Researcher: What is the target, and where does the binder sit?

Modeller: It is a bacterial polyketide cyclase. The binder, a nanobody, sits against a hydrophobic helical stretch and the neighbouring loops and strands. All structures and binding effects here come from computation, not measurement.

Researcher: The target sequence is: MTYETRVRIEAPPERIWAVLADVAAWPRWTASMREVTPLSGAALAAGARVRIRQPRLPAAEWEVTRWAPGRGFTWVSRNPGLTVTADHLLDPAPDGATTLTLALRHRGPLAPVLRLLTGALTRRYLALEAAGLRRAAEQGPG

The starting nanobody is: QVQLVESGGGLVQPGRSLRLSCAASGYDESTFFWAWYRQAPGKQRELVASIFNNKPNYYADSVKGRFTISRDNGKNTVYLQMNSLKPEDTAVYYCNVVGTQYWGQGTQVTVSS

Folding the sequences together gives this model.
């Protein structure tokens, strides 16, 4: 089960990455996040853990499994019967803009139930994250 | 802060019944999807049953027809009725809000002669 959204951002990948990498600040630019707390120190890398609180969803812990500055990252929330994977991909365009891809996957015996019950909310939250990141990256510092 | 307190476990003979309870506090609007898990010694925690609002939606094959998950309207309490207990049901049982890593202490169920 995969949810995906793509958006064009009028900014180079380095600027978008700077916004993405500061995960504790995400609630300032996306309404899909109430709180994002690094649990393994301030700098993120593969193996780092983060606690995320989102409106209408339970708080969850995520582990970074891929951390590629300027190109994207992946984190995974693992629970018995349910694994959720979220990918953040940055693809530069020839004209200096960037295509952002946000993807989220559910796996396990509870995945079909979760899709049925929360699918619309999941799509909304991906759209909010994408739009918020675009706004933050295009407006620049300040 | 979310708190989960499981109770109702004990030592029983095969073929008997137990009713487990899970009392929850500190929940917000996200607490409608519940599950019971169990962990036997040396094994990983496994999903046993789950319920959304008042509608059960999953049972492990090993417990189908014997266990029933339910929820009390107006209370943040989830139950697991365990009938026809077998020695292989011996485990610590945990309730959980699906998708979170918050766990209580669990309640021990021991089924033996």
């Amino acid at each position: 089960m995969t949810y995906e959204t793509r958006v064009r951002i009028e900014a180079p990948p380095e600027r978008i990455w700077a916004v993405l990498a500061d995960v504790a600040a995400w609630p300032r630019w996306t309404a899909s996040m109430r709180e994002v707390t690094p649990l393994s120190g301030a700098a993120l890398a593969a193996g780092a853990r983060v606690r995320i609180r989102q409106p209408r969803l339970p708080a969850a812990e995520w582990e970074v499994t891929r951390w590629a500055p300027g190109r994207g990252f992946t984190w995974v929330s693992r629970n018995p019967g349910l694994t959720v994977t979220a990918d953040h991909l940055l693809d530069p365009a020839p004209d200096g803009a960037t295509t952002l891809t946000l993807a989220l996957r559910h796996r396990g015996p509870l995945a079909p139930v979760l899709r049925l019950l929360t699918g619309a909310l999941t799509r909304r939250y991906l759209a909010l994250e994408a739009a918020g990141l675009r706004r933050a990256a295009e407006q620049g510092p300040g | 802060q979310v708190q989960l307190v499981e109770s109702g476990g004990g030592l029983v003979q095969p073929g008997r019944s137990l009713r487990l309870s899970c009392a929850a506090s500190g929940y917000d609007e996200s607490t409608f999807f519940w599950a019971w898990y169990r962990q036997a010694p040396g094994k990983q925690r496994e999903l046993v049953a789950s319920i959304f609002n008042n509608k059960p939606n999953y049972y492990a094959d090993s417990v189908k027809g014997r266990f029933t998950i339910s929820r009390d309207n107006g209370k943040n309490t989830v139950y697991l009725q365990m009938n026809s207990l077998k020695p292989e049901d011996t485990a610590v049982y945990y309730c959980n809000v699906v998708g979170t890593q918050y766990w209580g202490q669990g309640t021990q169920v021991t089924v033996s002669s």

Numbering runs sequentially along each chain, without an antibody scheme. Each mutant carries swaps in the nanobody and is compared with the parent, the best design so far. Good or bad for binding: N57I with T100E?

Modeller: Bad, by prediction. In CDR2, I57 rests against target V113 as the asparagine does. In CDR3, T100E trades packing on target P58 for a salt bridge with target R51. Nearby contacts rearrange, and framework Y37 loses its hydrogen bond to the backbone of target P80. The charge pair may not repay those losses, though neither swap can be blamed alone.

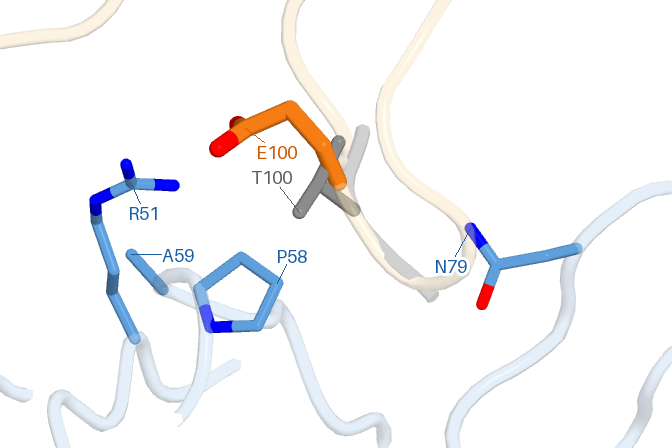
T100E is shown with target R51, P58, A59 and N79, the old side chain in gray, the new in orange and the target residues in blue. The close-ups each come from a single predicted structure, whose polar contacts are dashed; the discussion ignores those that don't recur across predictions.

Researcher: What are F33I and V98F together likely to do to binding?

Modeller: Likely diminish it greatly. In the parent, F33 in CDR1 meets target V113 and L114, while V98 in CDR3 meets target L110. The mutant cannot be placed reliably on the target. Both replacements are hydrophobic, so the trouble may be shape.

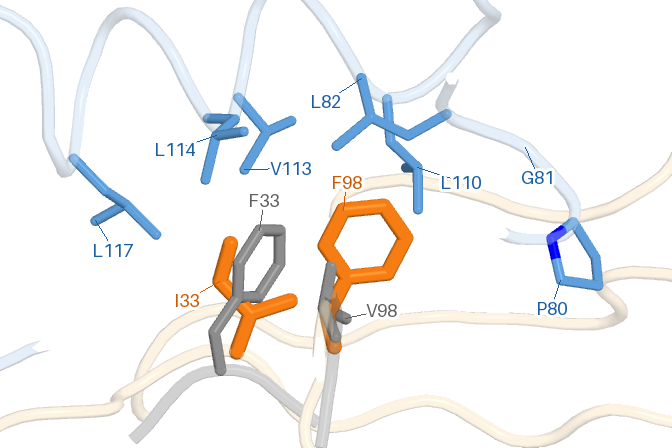
F33I and V98F are shown with target L82, L110, V113, L114 and L117.

Researcher: Is F33L favourable or unfavourable for binding?

Modeller: Favourable in the prediction, and this mutant becomes the parent. L33 keeps target V113 but lets go of L114. Framework L47 gains target G81, while binder Y37 loses its hydrogen bond to target P80. Leucine may fit the helix more comfortably than a bulky ring, although the contacts alone don't explain the gain.

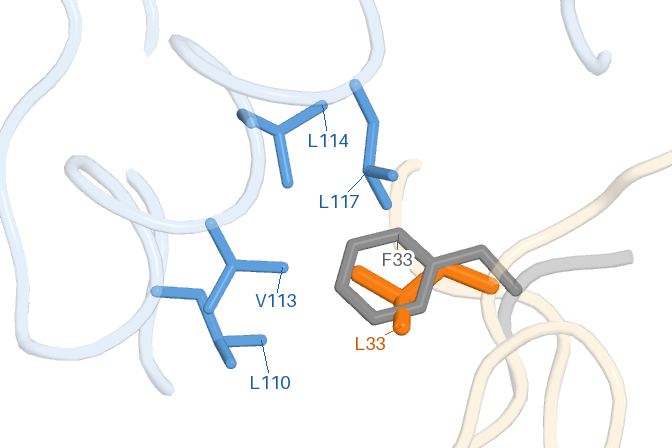
F33L is shown with target L110, V113, L114 and L117.

Researcher: Good or bad for binding: N57P with Q101V?

Modeller: Very bad, as modelled, with no dependable binding position. The parent's N57 touches target V113, and its Q101 in CDR3 hydrogen-bonds to target S77, N79 and the backbone of E61 and R78. Valine's side chain cannot make those bonds, and proline constrains the backbone, so either swap could be responsible.

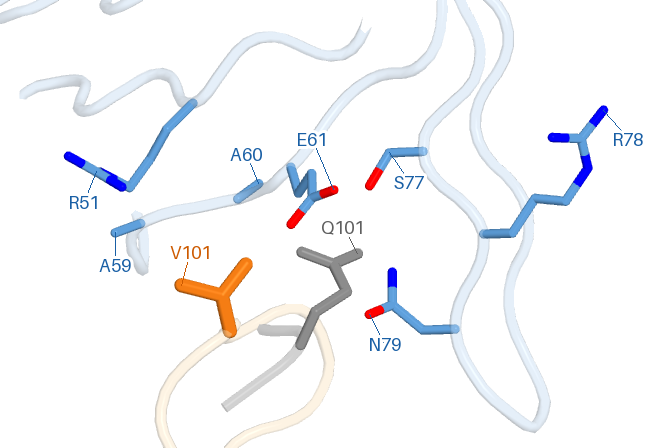
Q101V is shown with target E61, S77, R78 and N79.

Researcher: What's N57P alone likely to do?

Modeller: Likely weaken binding severely. Again the complex is uncertain. Proline lacks a backbone NH and may distort the part of CDR2 that meets target V113. Since this swap suffices to do the damage, the cost of Q101V remains unknown.

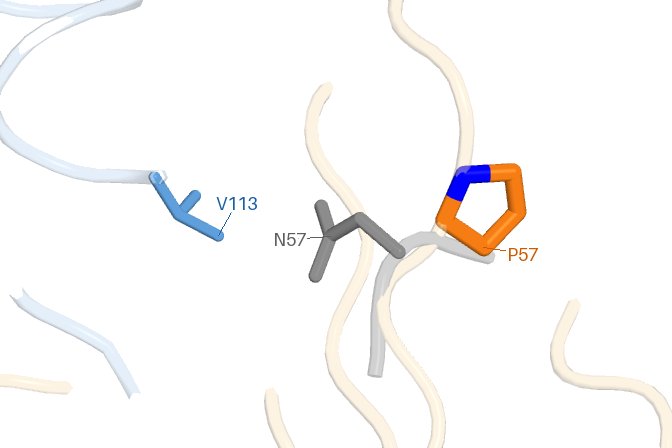
N57P is shown with target V113.

Researcher: Is S50V favourable or unfavourable?

Modeller: Strongly unfavourable, by prediction. S50 in CDR2 only grazes target L110. Valine presses against target V113, and the nanobody shifts: its L33 moves from target V113 to L110, and framework Y37 and R45 leave target P80. The added bulk seems to buy a local contact by displacing the wider interface.

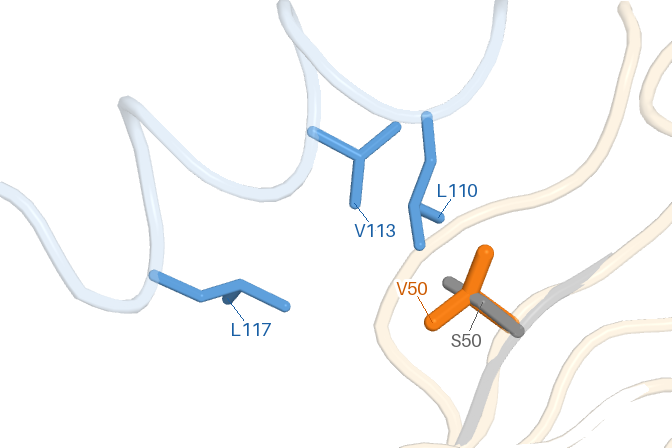
S50V is shown with target L110, V113 and L117, with the old binder overlaid on the new pose.

Researcher: Good or bad for binding: F32D?

Modeller: Predicted to be very bad. F32 in CDR1 lies against target L57, whereas aspartate finds no lasting partner. Binder Y58 also loses target L110, and binder Q101 its bond to target N79, although Y37 regains its hydrogen bond. A short, charged side chain probably cannot replace the ring against a leucine.

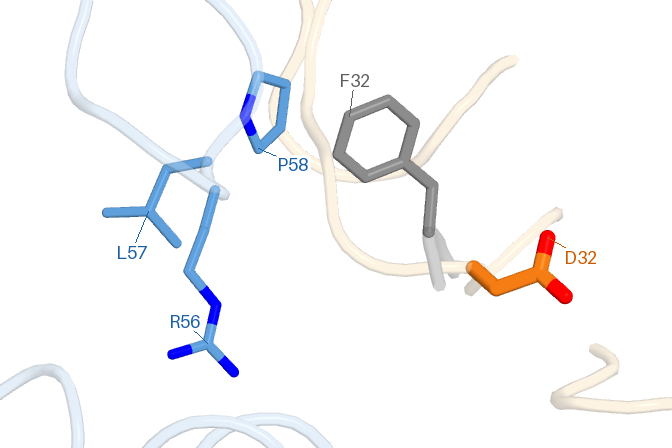
F32D is shown with target R56, L57 and P58.

Researcher: What's Y58Q likely to do to binding?

Modeller: Likely diminish it sharply. Y58 in CDR2 covers target P109 and L110, which glutamine merely brushes. Binder L33 loses target V113 and binder L47 loses target G81, even as Y37's hydrogen bond returns. This nonpolar patch appears to need the broad face of the ring.

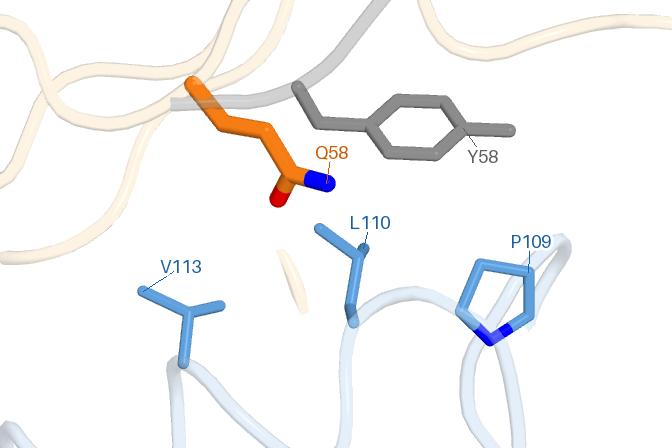
Y58Q is shown with target P109, L110 and V113.

Researcher: Is F32E with L33D favourable or unfavourable?

Modeller: Highly unfavourable, as computed, and no credible complex emerges. These CDR1 positions meet target L57 and V113 in the parent. Burying adjacent carboxylates there would probably strip away their water without offering a compensating charge, though their separate effects are unresolved.

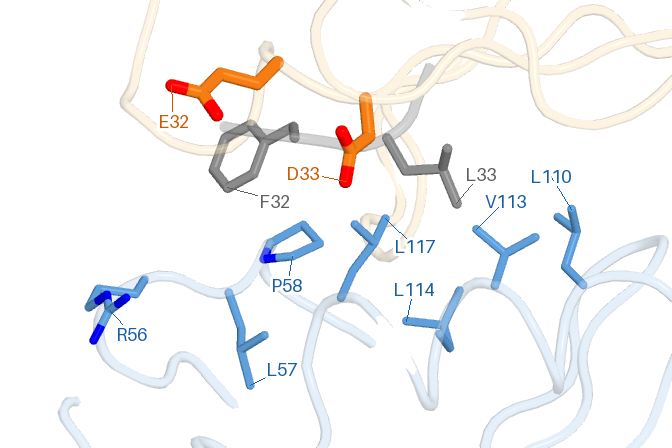
F32E and L33D are shown with target L57, L110, V113 and L117, with the mutant overlaid on the parent's pose.

Researcher: Good or bad for binding: Y102P?

Modeller: Neither; the prediction is about level, so the parent stays. Neither tyrosine nor proline holds a steady target contact at this CDR3 position, which may explain the tolerance. Neighbouring Q101 loses its bond to the backbone of target E61 at no evident cost.

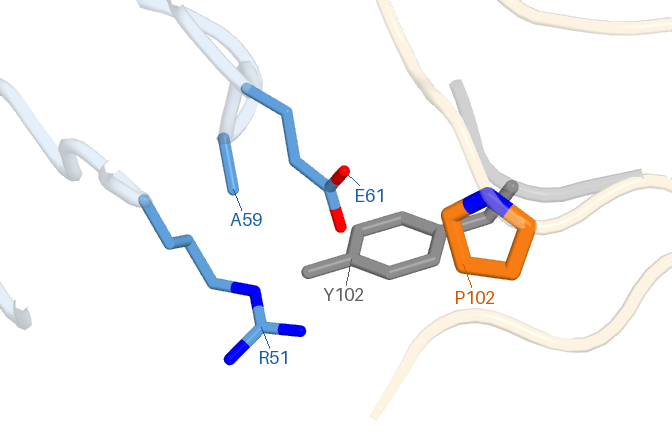
Y102P is shown with target R51, A59 and E61.

Researcher: What's V98L likely to do?

Modeller: Likely reduce binding greatly. Valine nestles against target L110, but with leucine the nanobody has no reliable placement. The earlier mutant containing V98F fares similarly, so there may be little room here for anything larger than valine.

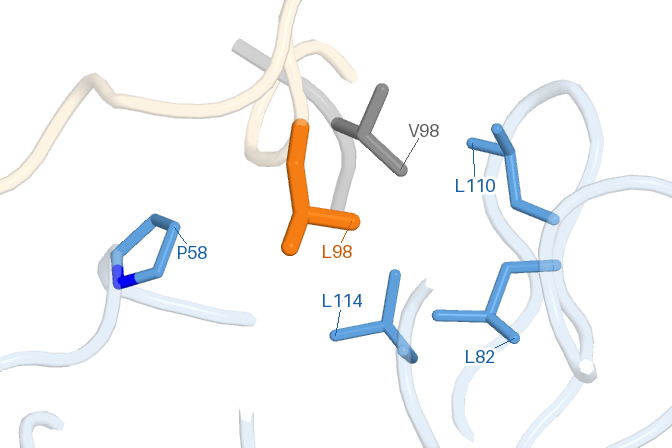
V98L is shown with target P58, L82, L110 and L114.

Researcher: Is Y58R favourable or unfavourable?

Modeller: Unfavourable, as modelled. Arginine keeps target P109 but loses L110. Binder L47 also loses target G81, while Y37 recovers its hydrogen bond. Arginine's long nonpolar stem may partly stand in for the ring, which would fit a milder setback than with glutamine.

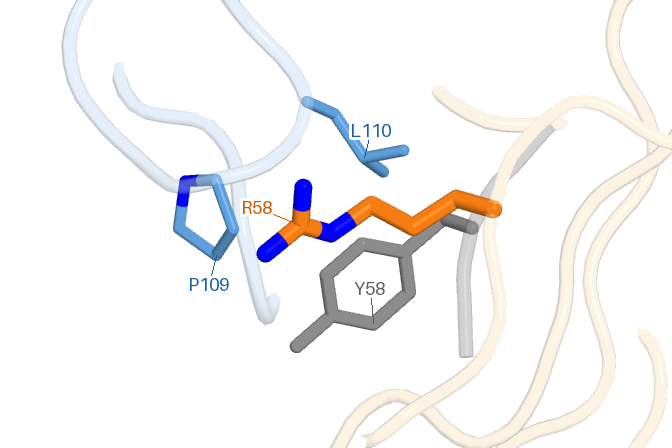
Y58R is shown with target P109 and L110.

Researcher: Good or bad for binding: F52E?

Modeller: Good, by prediction, and it joins F33L in the parent. At this CDR2 position, glutamate leans on target L117 as phenylalanine does, with no salt bridge of its own. The gains come in CDR1: E29 reaches target R56, S30 target P58, and F32 target L117. Removing the ring may let CDR1 settle closer, while glutamate's methylenes preserve the packing.

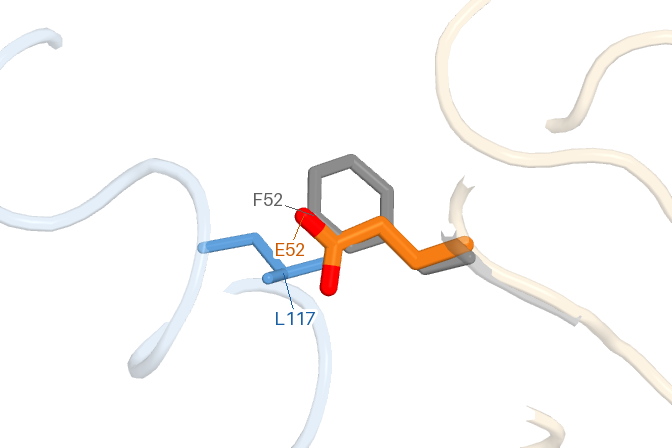
F52E is shown with target L117.

Researcher: What are F32N and S50K together likely to do?

Modeller: Likely diminish binding greatly, leaving no trustworthy pose. The parent's F32 now lies against target L117 and T118, and its S50 skims target L110. Asparagine gives up nonpolar surface, and lysine adds bulk and charge. Both echo earlier setbacks at these positions, but neither is isolated here.

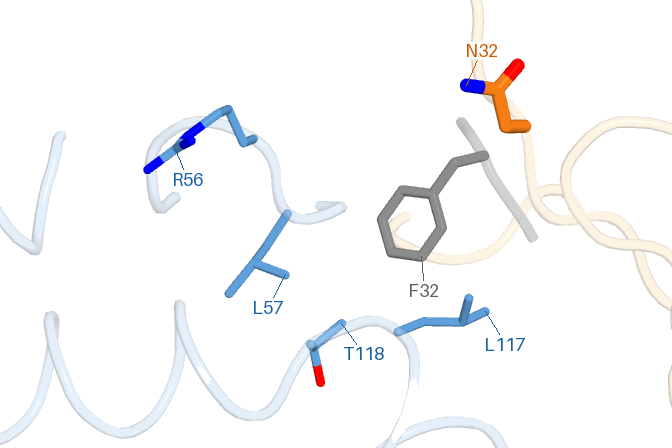
F32N is shown with target R56, L57, L117 and T118, with the mutant overlaid on the parent's pose.

Researcher: Is W34M with T100S favourable or unfavourable?

Modeller: Favourable in the prediction, and both swaps are kept. Position 34 in CDR1 has no stable target contact before or after. S100 gives up threonine's packing on target P58 and only lightly touches target A59 and N79. Meanwhile binder Q101 gains target A60, and binder Y102 gains target A59. The smaller serine may let CDR3 lie closer, or methionine may adjust the nanobody's core; the credit cannot be divided.

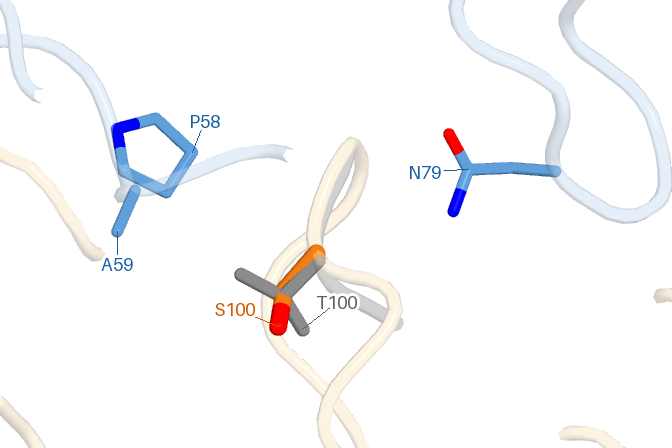
T100S is shown with target P58, A59 and N79.

Researcher: Which design is best overall?

Modeller: The one carrying F33L, W34M, F52E and T100S. It is predicted to bind far better than the start, with a confidently modelled interface. Its sequence is: QVQLVESGGGLVQPGRSLRLSCAASGYDESTFLMAWYRQAPGKQRELVASIENNKPNYYADSVKGRFTISRDNGKNTVYLQMNSLKPEDTAVYYCNVVGSQYWGQGTQVTVSS

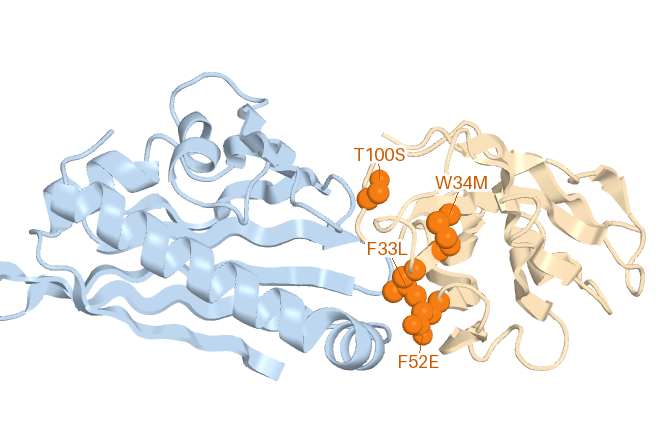
The final complex is shown with the target in pale blue, the binder in pale orange and the side chains that differ from the start as orange spheres.

Researcher: What does this target want from a binder?

Modeller: The predictions favour closely fitted nonpolar side chains along the helix: F32 on target L117 and T118, L33 on target V113 and L117, aromatic Y58 on target P109 and L110, and compact V98 on target L110. Framework Y37, R45 and W103 gather around target P80.

Polar contacts complete the modelled interface. Binder E29 forms a salt bridge with target R56, binder Q101 hydrogen-bonds to target S77 and the backbone of E61 and R78, and binder Y102 now bonds to target E61.

The predictions also favour leucine over phenylalanine at binder position 33, glutamate over phenylalanine at 52, and M34 paired with S100. They argue against acidic residues at 32, extra bulk at 50 or 98, proline at 57, and replacing the ring at 58 with a flexible polar chain.